User: The site on phosphoribosyl-dephospho-CoA transferase from Chromobacteriaceae mixes exposed hydrophobic side chains with arginines, lysine and acidic residues. How can a 67-residue minibinder cover the greasy parts while accommodating the charges?

Target: MIRSYLPHDLLWLDSAAALVAESELPDWLLQHWHPGLPVVVRRASARPGLIAIGIRGPLRAQRCALWADSQHVCRRLSPEQLAAQQYWRQHPRLAVLPALQALQQSHAALQASGLAWGITGSAGFELATGQPVLSNSSDLDLLLRCPQPPADSQLQTLAAALADLPCRVDIQLQTPAGGMALDEYLRSGRVLLKTGSGPLLLDQPQTAWTASRQSQVEQYT

Starting binder: DPDKVVSKFIVYIEYNGILVEFLVEVKDSGKLKIYAKIMNKGAKLSDEEIERLKSKLRDFMNDQLGG

Modelled complex:
């Protein structure tokens, strides 16, 4: 079965045998990861039958980029689904975690923006799994789905509403050509586009919606 | 040892027609150490430009590592 998985989706695999690595798996991964924990979809060049994924360990340096056999995916949870569930409202550590407090305080502005949005990063992982991966120094990571360029005033209003929160809020715009940081987009300078084939420095951020879309159409024909 | 290099990546970024090669070392502490090499002979970029590119590259590396 062919499914379209997006970067930052959480996936559960029905077997550890689903993991495909280019080298031996690190000891921390073998010790700490099991199929009950999701993996995170990342950007990479397509490999048929494989999904580019990442696994993180309990320590900051414990990051592993690898692949999963797509036939072994048994559950998917998107950043938008995490946002719609609103489980942070009943989270047992809400009172002490700045990232979840920021999420609670920002929810009304995110909803009012009219933009499709989702929860990523450590907050998304903890909300999805109950694993206590957030700390008092954790950022809140969010994404916005931008198949078309949103109005700049819309983004500026949202950014202003998020400016005085108990932690830093990092927002990534998901465009047809890749991801870019909201704060880079708003500075009206060059932006680094995060693509499956590597970083691409754009002179104008609007190029993410015009040239890349035309290239994708040509590739599919 | 928090200074031990546990992973290395080579990433290329083109800026103003200049190709820059970045060596990214992931330390056991989780810190990234990034070194830049300008590939075009005789080309120069200011320290400020290099540091701006490194900052953007840190964001890219977070996505690449599944963060």
């Amino acid at each position: 079965m062919i499914r379209s998985y997006l970067p930052h989706d959480l996936l559960w695999l029905d077997s550890a045998a689903a993991l495909v690595a280019e080298s031996e798996l690190p000891d921390w991964l073998l010790q700490h990861w099991h199929p009950g924990l999701p993996v995170v979809v990342r950007r990479a060049s397509a490999r048929p039958g494989l999904i580019a994924i990442g696994i993180r360990g309990p320590l900051r340096a414990q990051r592993c980029a690898l692949w999963a056999d797509s036939q072994h995916v048994c559950r998917r949870l998107s950043p938008e689904q995490l946002a719609a569930q609103q489980y942070w409202r009943q989270h047992p550590r809400l009172a002490v975690l700045p990232a979840l407090q920021a999420l609670q305080q920002s929810h009304a502005a995110l909803q009012a923006s009219g933009l499709a949005w989702g929860i990523t990063g450590s907050a998304g992982f903890e909300l999805a799994t109950g694993q206590p991966v957030l700390s008092n120094s954790s950022d809140l990571d969010l994404l916005l789905r931008c198949p078309q360029p949103p109005a700049d005033s819309q983004l500026q209003t949202l950014a202003a509403a998020l400016a005085d929160l108990p932690c830093r809020v990092d927002i990534q715009l998901q465009t047809p050509a890749g991801g870019m940081a909201l704060d880079e987009y708003l500075r009206s300078g060059r932006v680094l586009l995060k693509t499956g084939s590597g970083p691409l420095l754009l002179d104008q951020p609007q190029t993410a919606w015009t040239a890349s879309r035309q290239s994708q159409v040509e590739q599919y024909t | 040892d928090p200074d031990k290099v546990v992973s290395k990546f080579i990433v290329y970024i083109e800026y103003n027609g200049i190709l820059v090669e970045f060596l990214v070392e992931v330390k056991d502490s989780g810190k990234l150490k990034i070194y830049a090499k300008i590939m075009n002979k005789g080309a120069k970029l200011s320290d400020e430009e290099i540091e701006r590119l490194k900052s953007k590259l840190r964001d890219f590396m977070n996505d690449q590592l599944g963060g």

Expert: Initially, the binder's first strand and helix lie against the target's Leu192, Pro199 and Leu201, with salt bridges to its Glu184 and Arg43. Each step mutates the current lead, the best binder so far, and is compared with it. All structures and binding effects here come from computation rather than experiment.

User: Will Gln64His let the binder engage the target more strongly?

Expert: No, far less strongly, by prediction. The helix glutamine only grazes the target's Arg42, Arg43 and Ala65, yet histidine leaves no reliable pose. Such light contacts don't explain the loss.

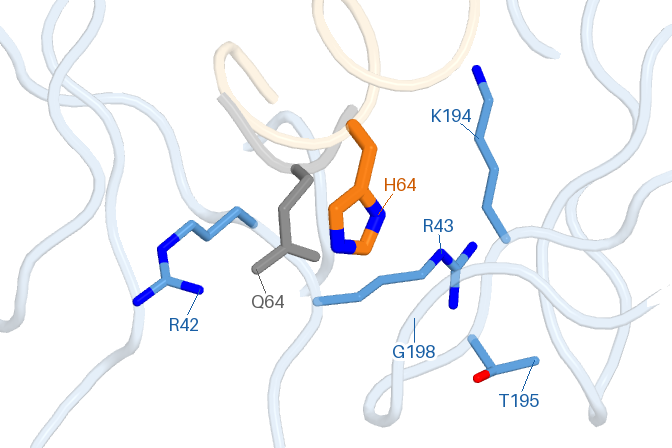
Gln64His near target Arg42 and Arg43, with the old side chain gray, the new one orange and target residues blue. Only one of the repeated predictions is pictured each time, with dashes for its possible hydrogen bonds; the text follows the consensus of the predictions, so the two can differ.

User: If the current lead acquires Gly66Asn, which direction does binding move?

Expert: Sharply downward, the prediction says. This loop glycine skims the target's Val40 and Gly54, and the variant cannot be placed confidently. The loop may need glycine's small size or backbone freedom.

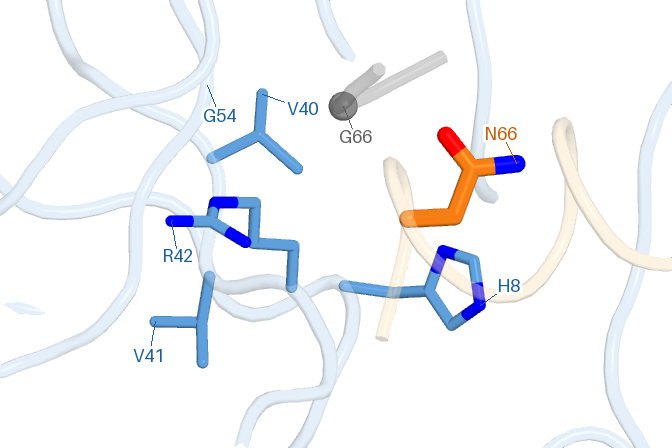
Gly66Asn, overlaid on the earlier pose, near target Val40 and Gly54.

User: Quick check on Leu65Phe: gain, loss, or wash?

Expert: A predicted wash, so leucine stays. It rests against the target's Arg63, while phenylalanine also reaches Cys64 and Ala65. The pose shifts, bringing binder Val26 onto target Ala61, but the wider contact brings no advantage.

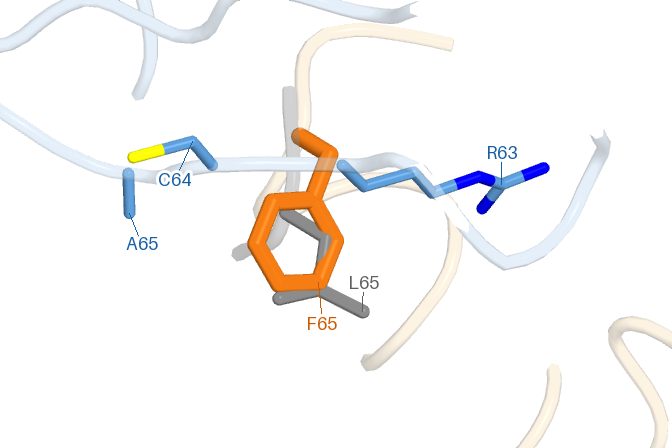
Leu65Phe beside target Arg63, Cys64 and Ala65.

User: Is Lys56Glu harmful or helpful?

Expert: Very harmful, as modelled. This helix lysine forms a salt bridge with the target's Glu184, hydrogen-bonds to its Arg190 backbone and lies against its Leu192 and Leu201. Glutamate yields no dependable pose, plausibly because attraction to Glu184 becomes repulsion.

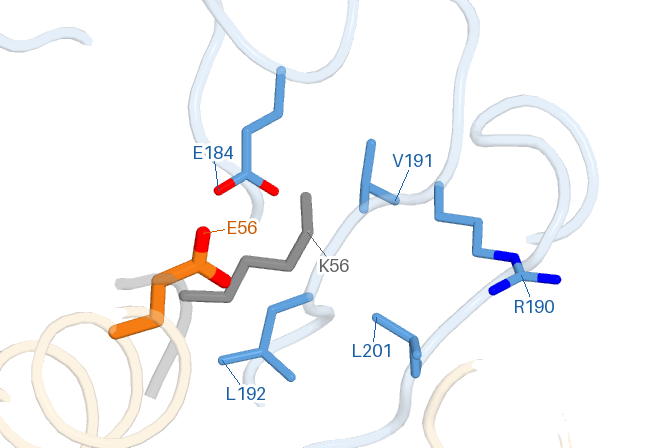
Lys56Glu among target Glu184, Arg190, Leu192 and Leu201.

User: What is the expected effect of Asp59Glu?

Expert: It is expected to enhance binding, and it joins the current lead. Both acids sit on the helix near the target's like-charged Glu184, so the contacts don't explain the gain. The longer side chain might position its charge more comfortably.

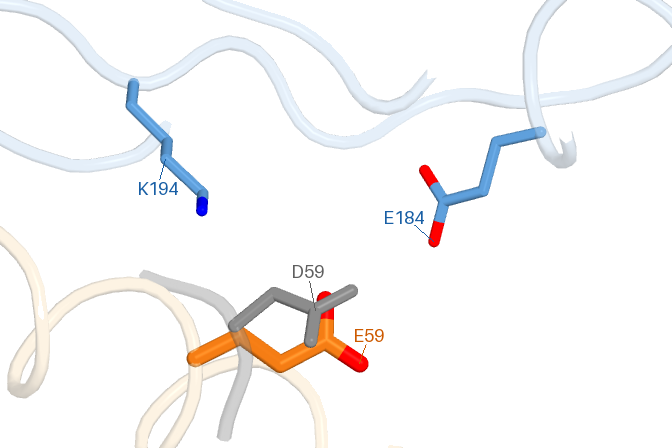
Asp59Glu near target Glu184 and Lys194.

User: Will Tyr15Leu, Asp28Trp and Phe60Ile together strengthen engagement?

Expert: No, predicted binding is far weaker, with no trustworthy pose. In the current lead, Tyr15 lies against target Arg190 and Leu201, Asp28 hydrogen-bonds with target Asp27 and Trp28, and Phe60 covers target Lys194, Gly198 and Pro199. Losing two aromatic rings could loosen the packing, but no mutation is isolated.

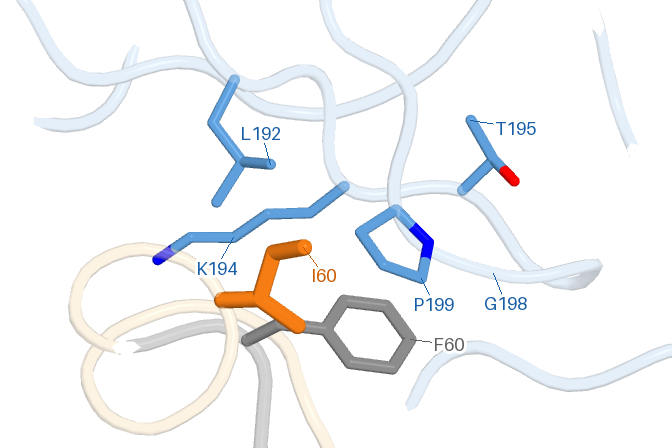
Phe60Ile, overlaid on the earlier pose, near target Lys194, Gly198 and Pro199.

User: Suppose the current lead acquires Tyr12Leu, Gly30Phe and Gln64Val. Where does binding go?

Expert: Far downward, by computation, and the placement becomes uncertain. The original residues make only glancing contacts: Tyr12 with target Pro199, Gly30 with target Ala61, and Gln64 around target Arg43. Added bulk or valine's poor fit in helices might matter, though the contacts single out no cause.

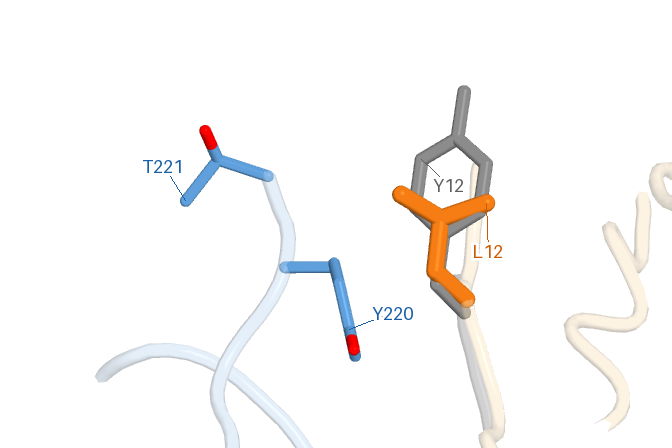
Tyr12Leu, overlaid on the earlier pose, near target Tyr220 and Thr221.

User: Phe60Tyr: gain, loss, or wash?

Expert: A wash in the prediction, so phenylalanine remains. Either ring covers the target's Lys194, Gly198 and Pro199, suggesting that the hydroxyl adds little.

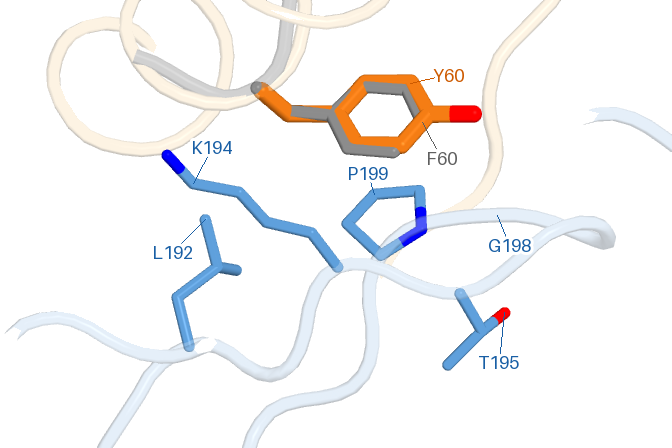
Phe60Tyr beside target Lys194, Gly198 and Pro199.

User: Does Asp28Tyr help or harm?

Expert: It harms predicted binding greatly. In this loop, tyrosine keeps contact with the target's Pro26 and Asp27 and removes a like-charge pairing, but loses the backbone hydrogen bond to its Trp28. Elsewhere, binder Asp63 loses its bonds to target Gln172 and Lys194, and binder Leu65 leaves target Arg63. New contacts, including a salt bridge from binder Glu59 to target Lys194, apparently cannot compensate.

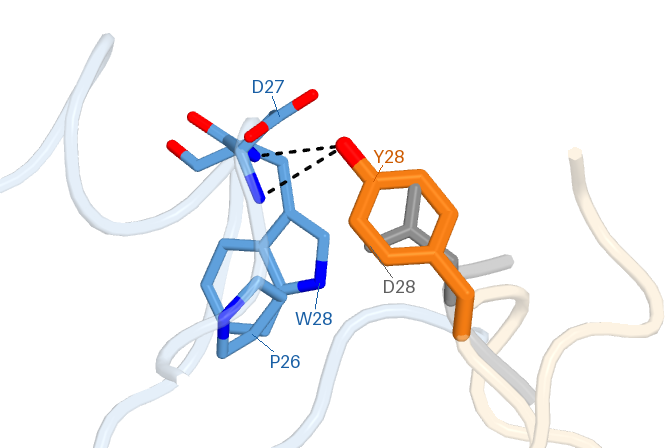
Asp28Tyr beside target Pro26, Asp27 and Trp28.

User: What should I expect from Glu59Asp, Gln64Lys and Gly67Val?

Expert: They are expected to diminish binding. Binder Asp59 gains a salt bridge to target Lys194 as binder Asp63 loses its own, and Val67 settles against target Arg56 and Arg63. Lys64 reaches target Val217 but brings positive charge near target Arg42. That repulsion and the reversal of Asp59Glu may both contribute.

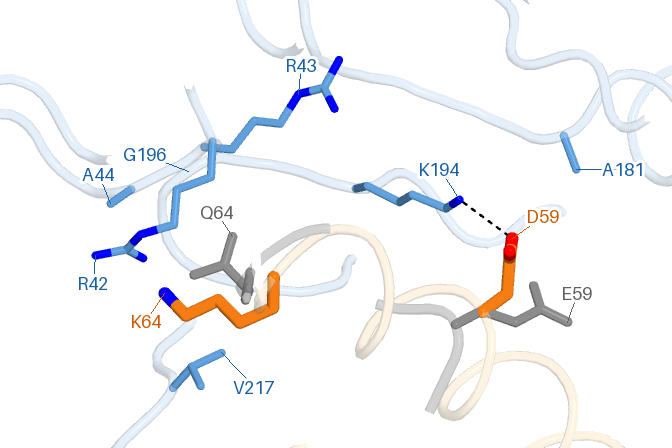
Gln64Lys and Glu59Asp with target Arg42, Lys194 and Val217.

User: Will Tyr15Glu make the binder hold more strongly?

Expert: No, less strongly, as computed. Glutamate trades the ring's packing against the target's Arg190 and Leu201 for a salt bridge to that arginine, and binder Lys56 loses contact with target Leu192. Covering this surface seems worth more than pairing its charge.

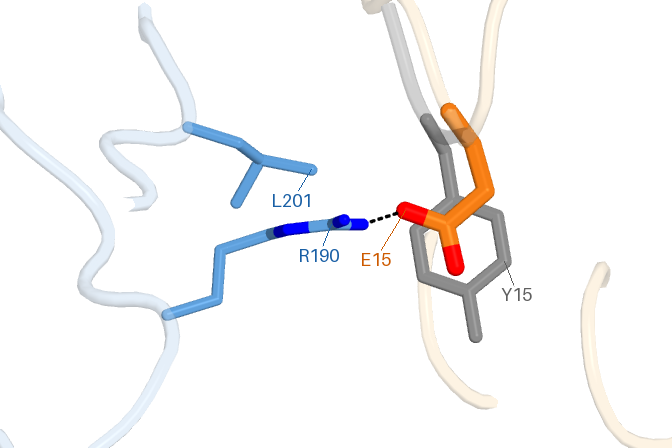
Tyr15Glu beside target Arg190 and Leu201.

User: With Tyr12Gln, Lys56Met and Asp63Val, which way would binding move?

Expert: Steeply downward in the model, with no convincing pose. Binder Tyr12 only brushes target Pro199, but Lys56 and Asp63 form salt bridges to target Glu184 and Lys194, respectively. Removing both charges is a plausible cause, though the effects cannot be separated.

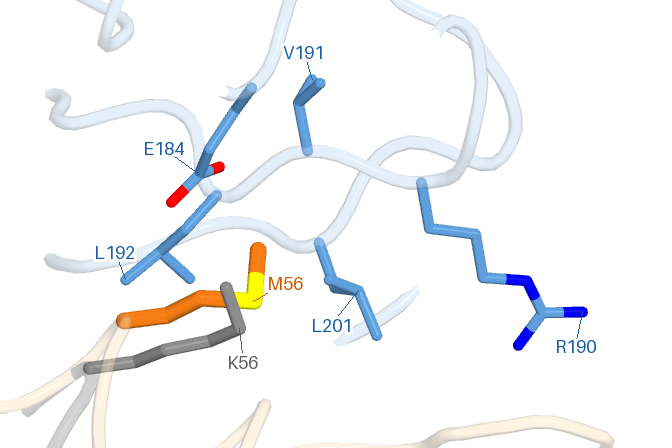
Lys56Met among target Glu184, Leu192 and Leu201.

User: Is Ser7Gln a gain, a loss, or a wash?

Expert: A large predicted gain, and it enters the current lead. On the first strand, serine hardly reaches the target's Ser23. Glutamine lies against the target's Cys64 and Ala65 and hydrogen-bonds to the Ala65 backbone, so its longer reach probably helps. Binder Phe9 also meets target Ala65, and the binder's Asp28 backbone bonds to target Gln62, although Lys56 leaves target Leu201.

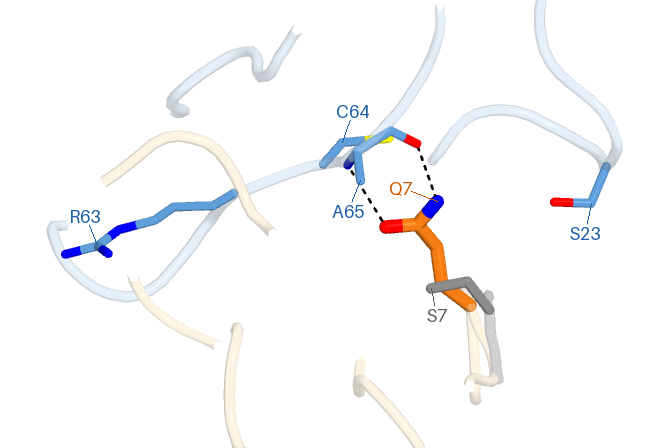
Ser7Gln with target Ser23, Cys64 and Ala65.

User: Are Tyr12Pro, Ile13Leu and Asp28Tyr harmful or helpful together?

Expert: Harmful, according to the prediction. Leu13 adds target Leu200 to its contacts, while Tyr28 swaps a backbone hydrogen bond to target Gln62 for packing against target Trp28. Position 12 still only grazes target Pro199, but proline lacks the backbone NH that strands use for pairing. Either it or Tyr28, unfavorable alone earlier, could be responsible.

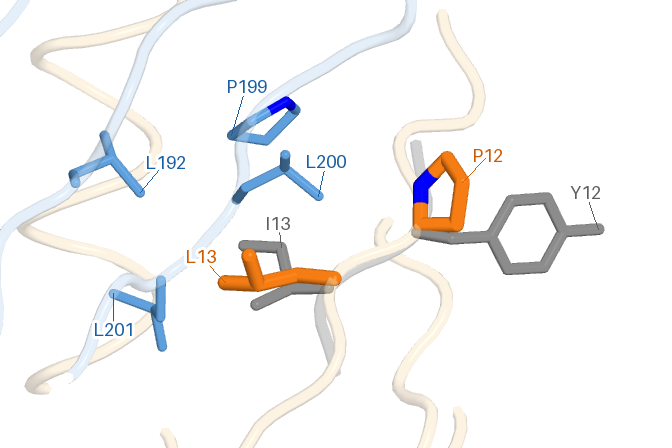
Ile13Leu and Tyr12Pro near target Pro199, Leu200 and Leu201.

User: Briefly, what is expected from Phe60Tyr on the current lead?

Expert: Essentially no effect on binding is expected, so it is left out. Tyrosine keeps the ring's contacts and adds the target's Val217 without evident benefit.

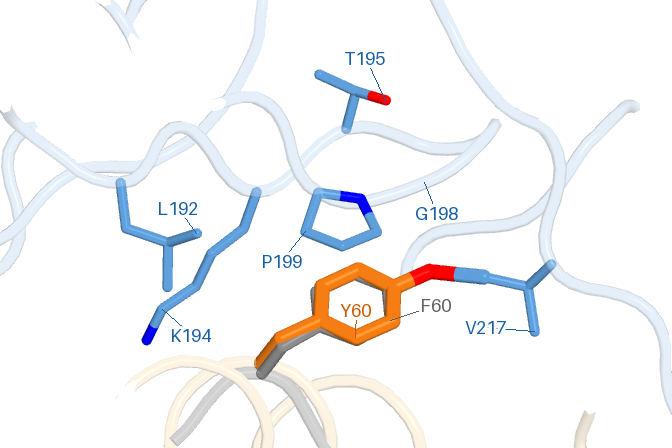
Phe60Tyr with target Lys194, Pro199 and Val217.

User: Will Ile13Leu, Arg52Tyr and Gln64His let the binder engage more strongly?

Expert: Yes, more strongly by prediction, and all three are kept. Leu13 touches target Leu200 as well as Pro199 and Leu201. Tyr52 skims target Arg190 and Leu201, where arginine has no steady contact. His64 retains glutamine's hydrogen bond to the target's Arg43 backbone, adds one from its own backbone to target Arg42, and meets target Val217. Binder Lys8 now pairs backbones with target Tyr220, while Asp63 loses its bonds to target Gln172 and Lys194.

No single mutation earns the credit. Since Gln64His alone is strongly unfavorable in the starting binder, its effect seems to depend on context.

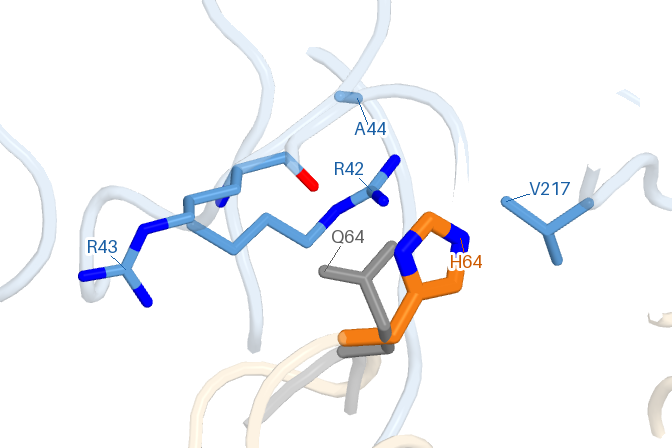
Gln64His with target Arg42, Arg43 and Val217.

User: Which design comes out best overall?

Expert: The one carrying Ser7Gln, Ile13Leu, Arg52Tyr, Asp59Glu and Gln64His. It is predicted to bind far better than the start, with a confidently modelled interface.

Its sequence: DPDKVVQKFIVYLEYNGILVEFLVEVKDSGKLKIYAKIMNKGAKLSDEEIEYLKSKLREFMNDHLGG

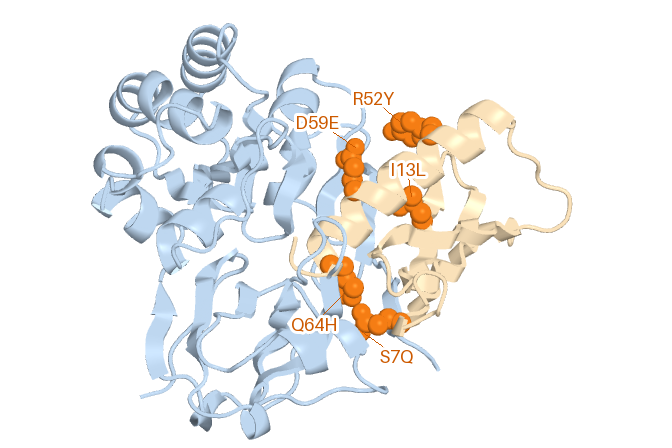
The whole complex, with the target pale blue, the binder pale orange and side chains that differ from the start as orange spheres.

User: What does this target want from a binder?

Expert: The predictions favor a first strand that pairs backbones, through binder residues 8, 10 and 12, with the target's Tyr220, Glu218 and Gln216, and a glutamine at 7 that reaches the target's Ala65 backbone. Hydrophobic binder residues at 11 and 13, tyrosine at 15 and either phenylalanine or tyrosine at 60 cover the patch around target Pro199 and Leu201. On the helix, Lys56 and Asp63 complement target Glu184 and Arg43, and glutamate is preferred to aspartate at 59.

The predictions argue against glutamate at binder positions 15 or 56, tyrosine at 28 and asparagine in place of Gly66. Changes at 64 call for caution, since they fare well in only one combination.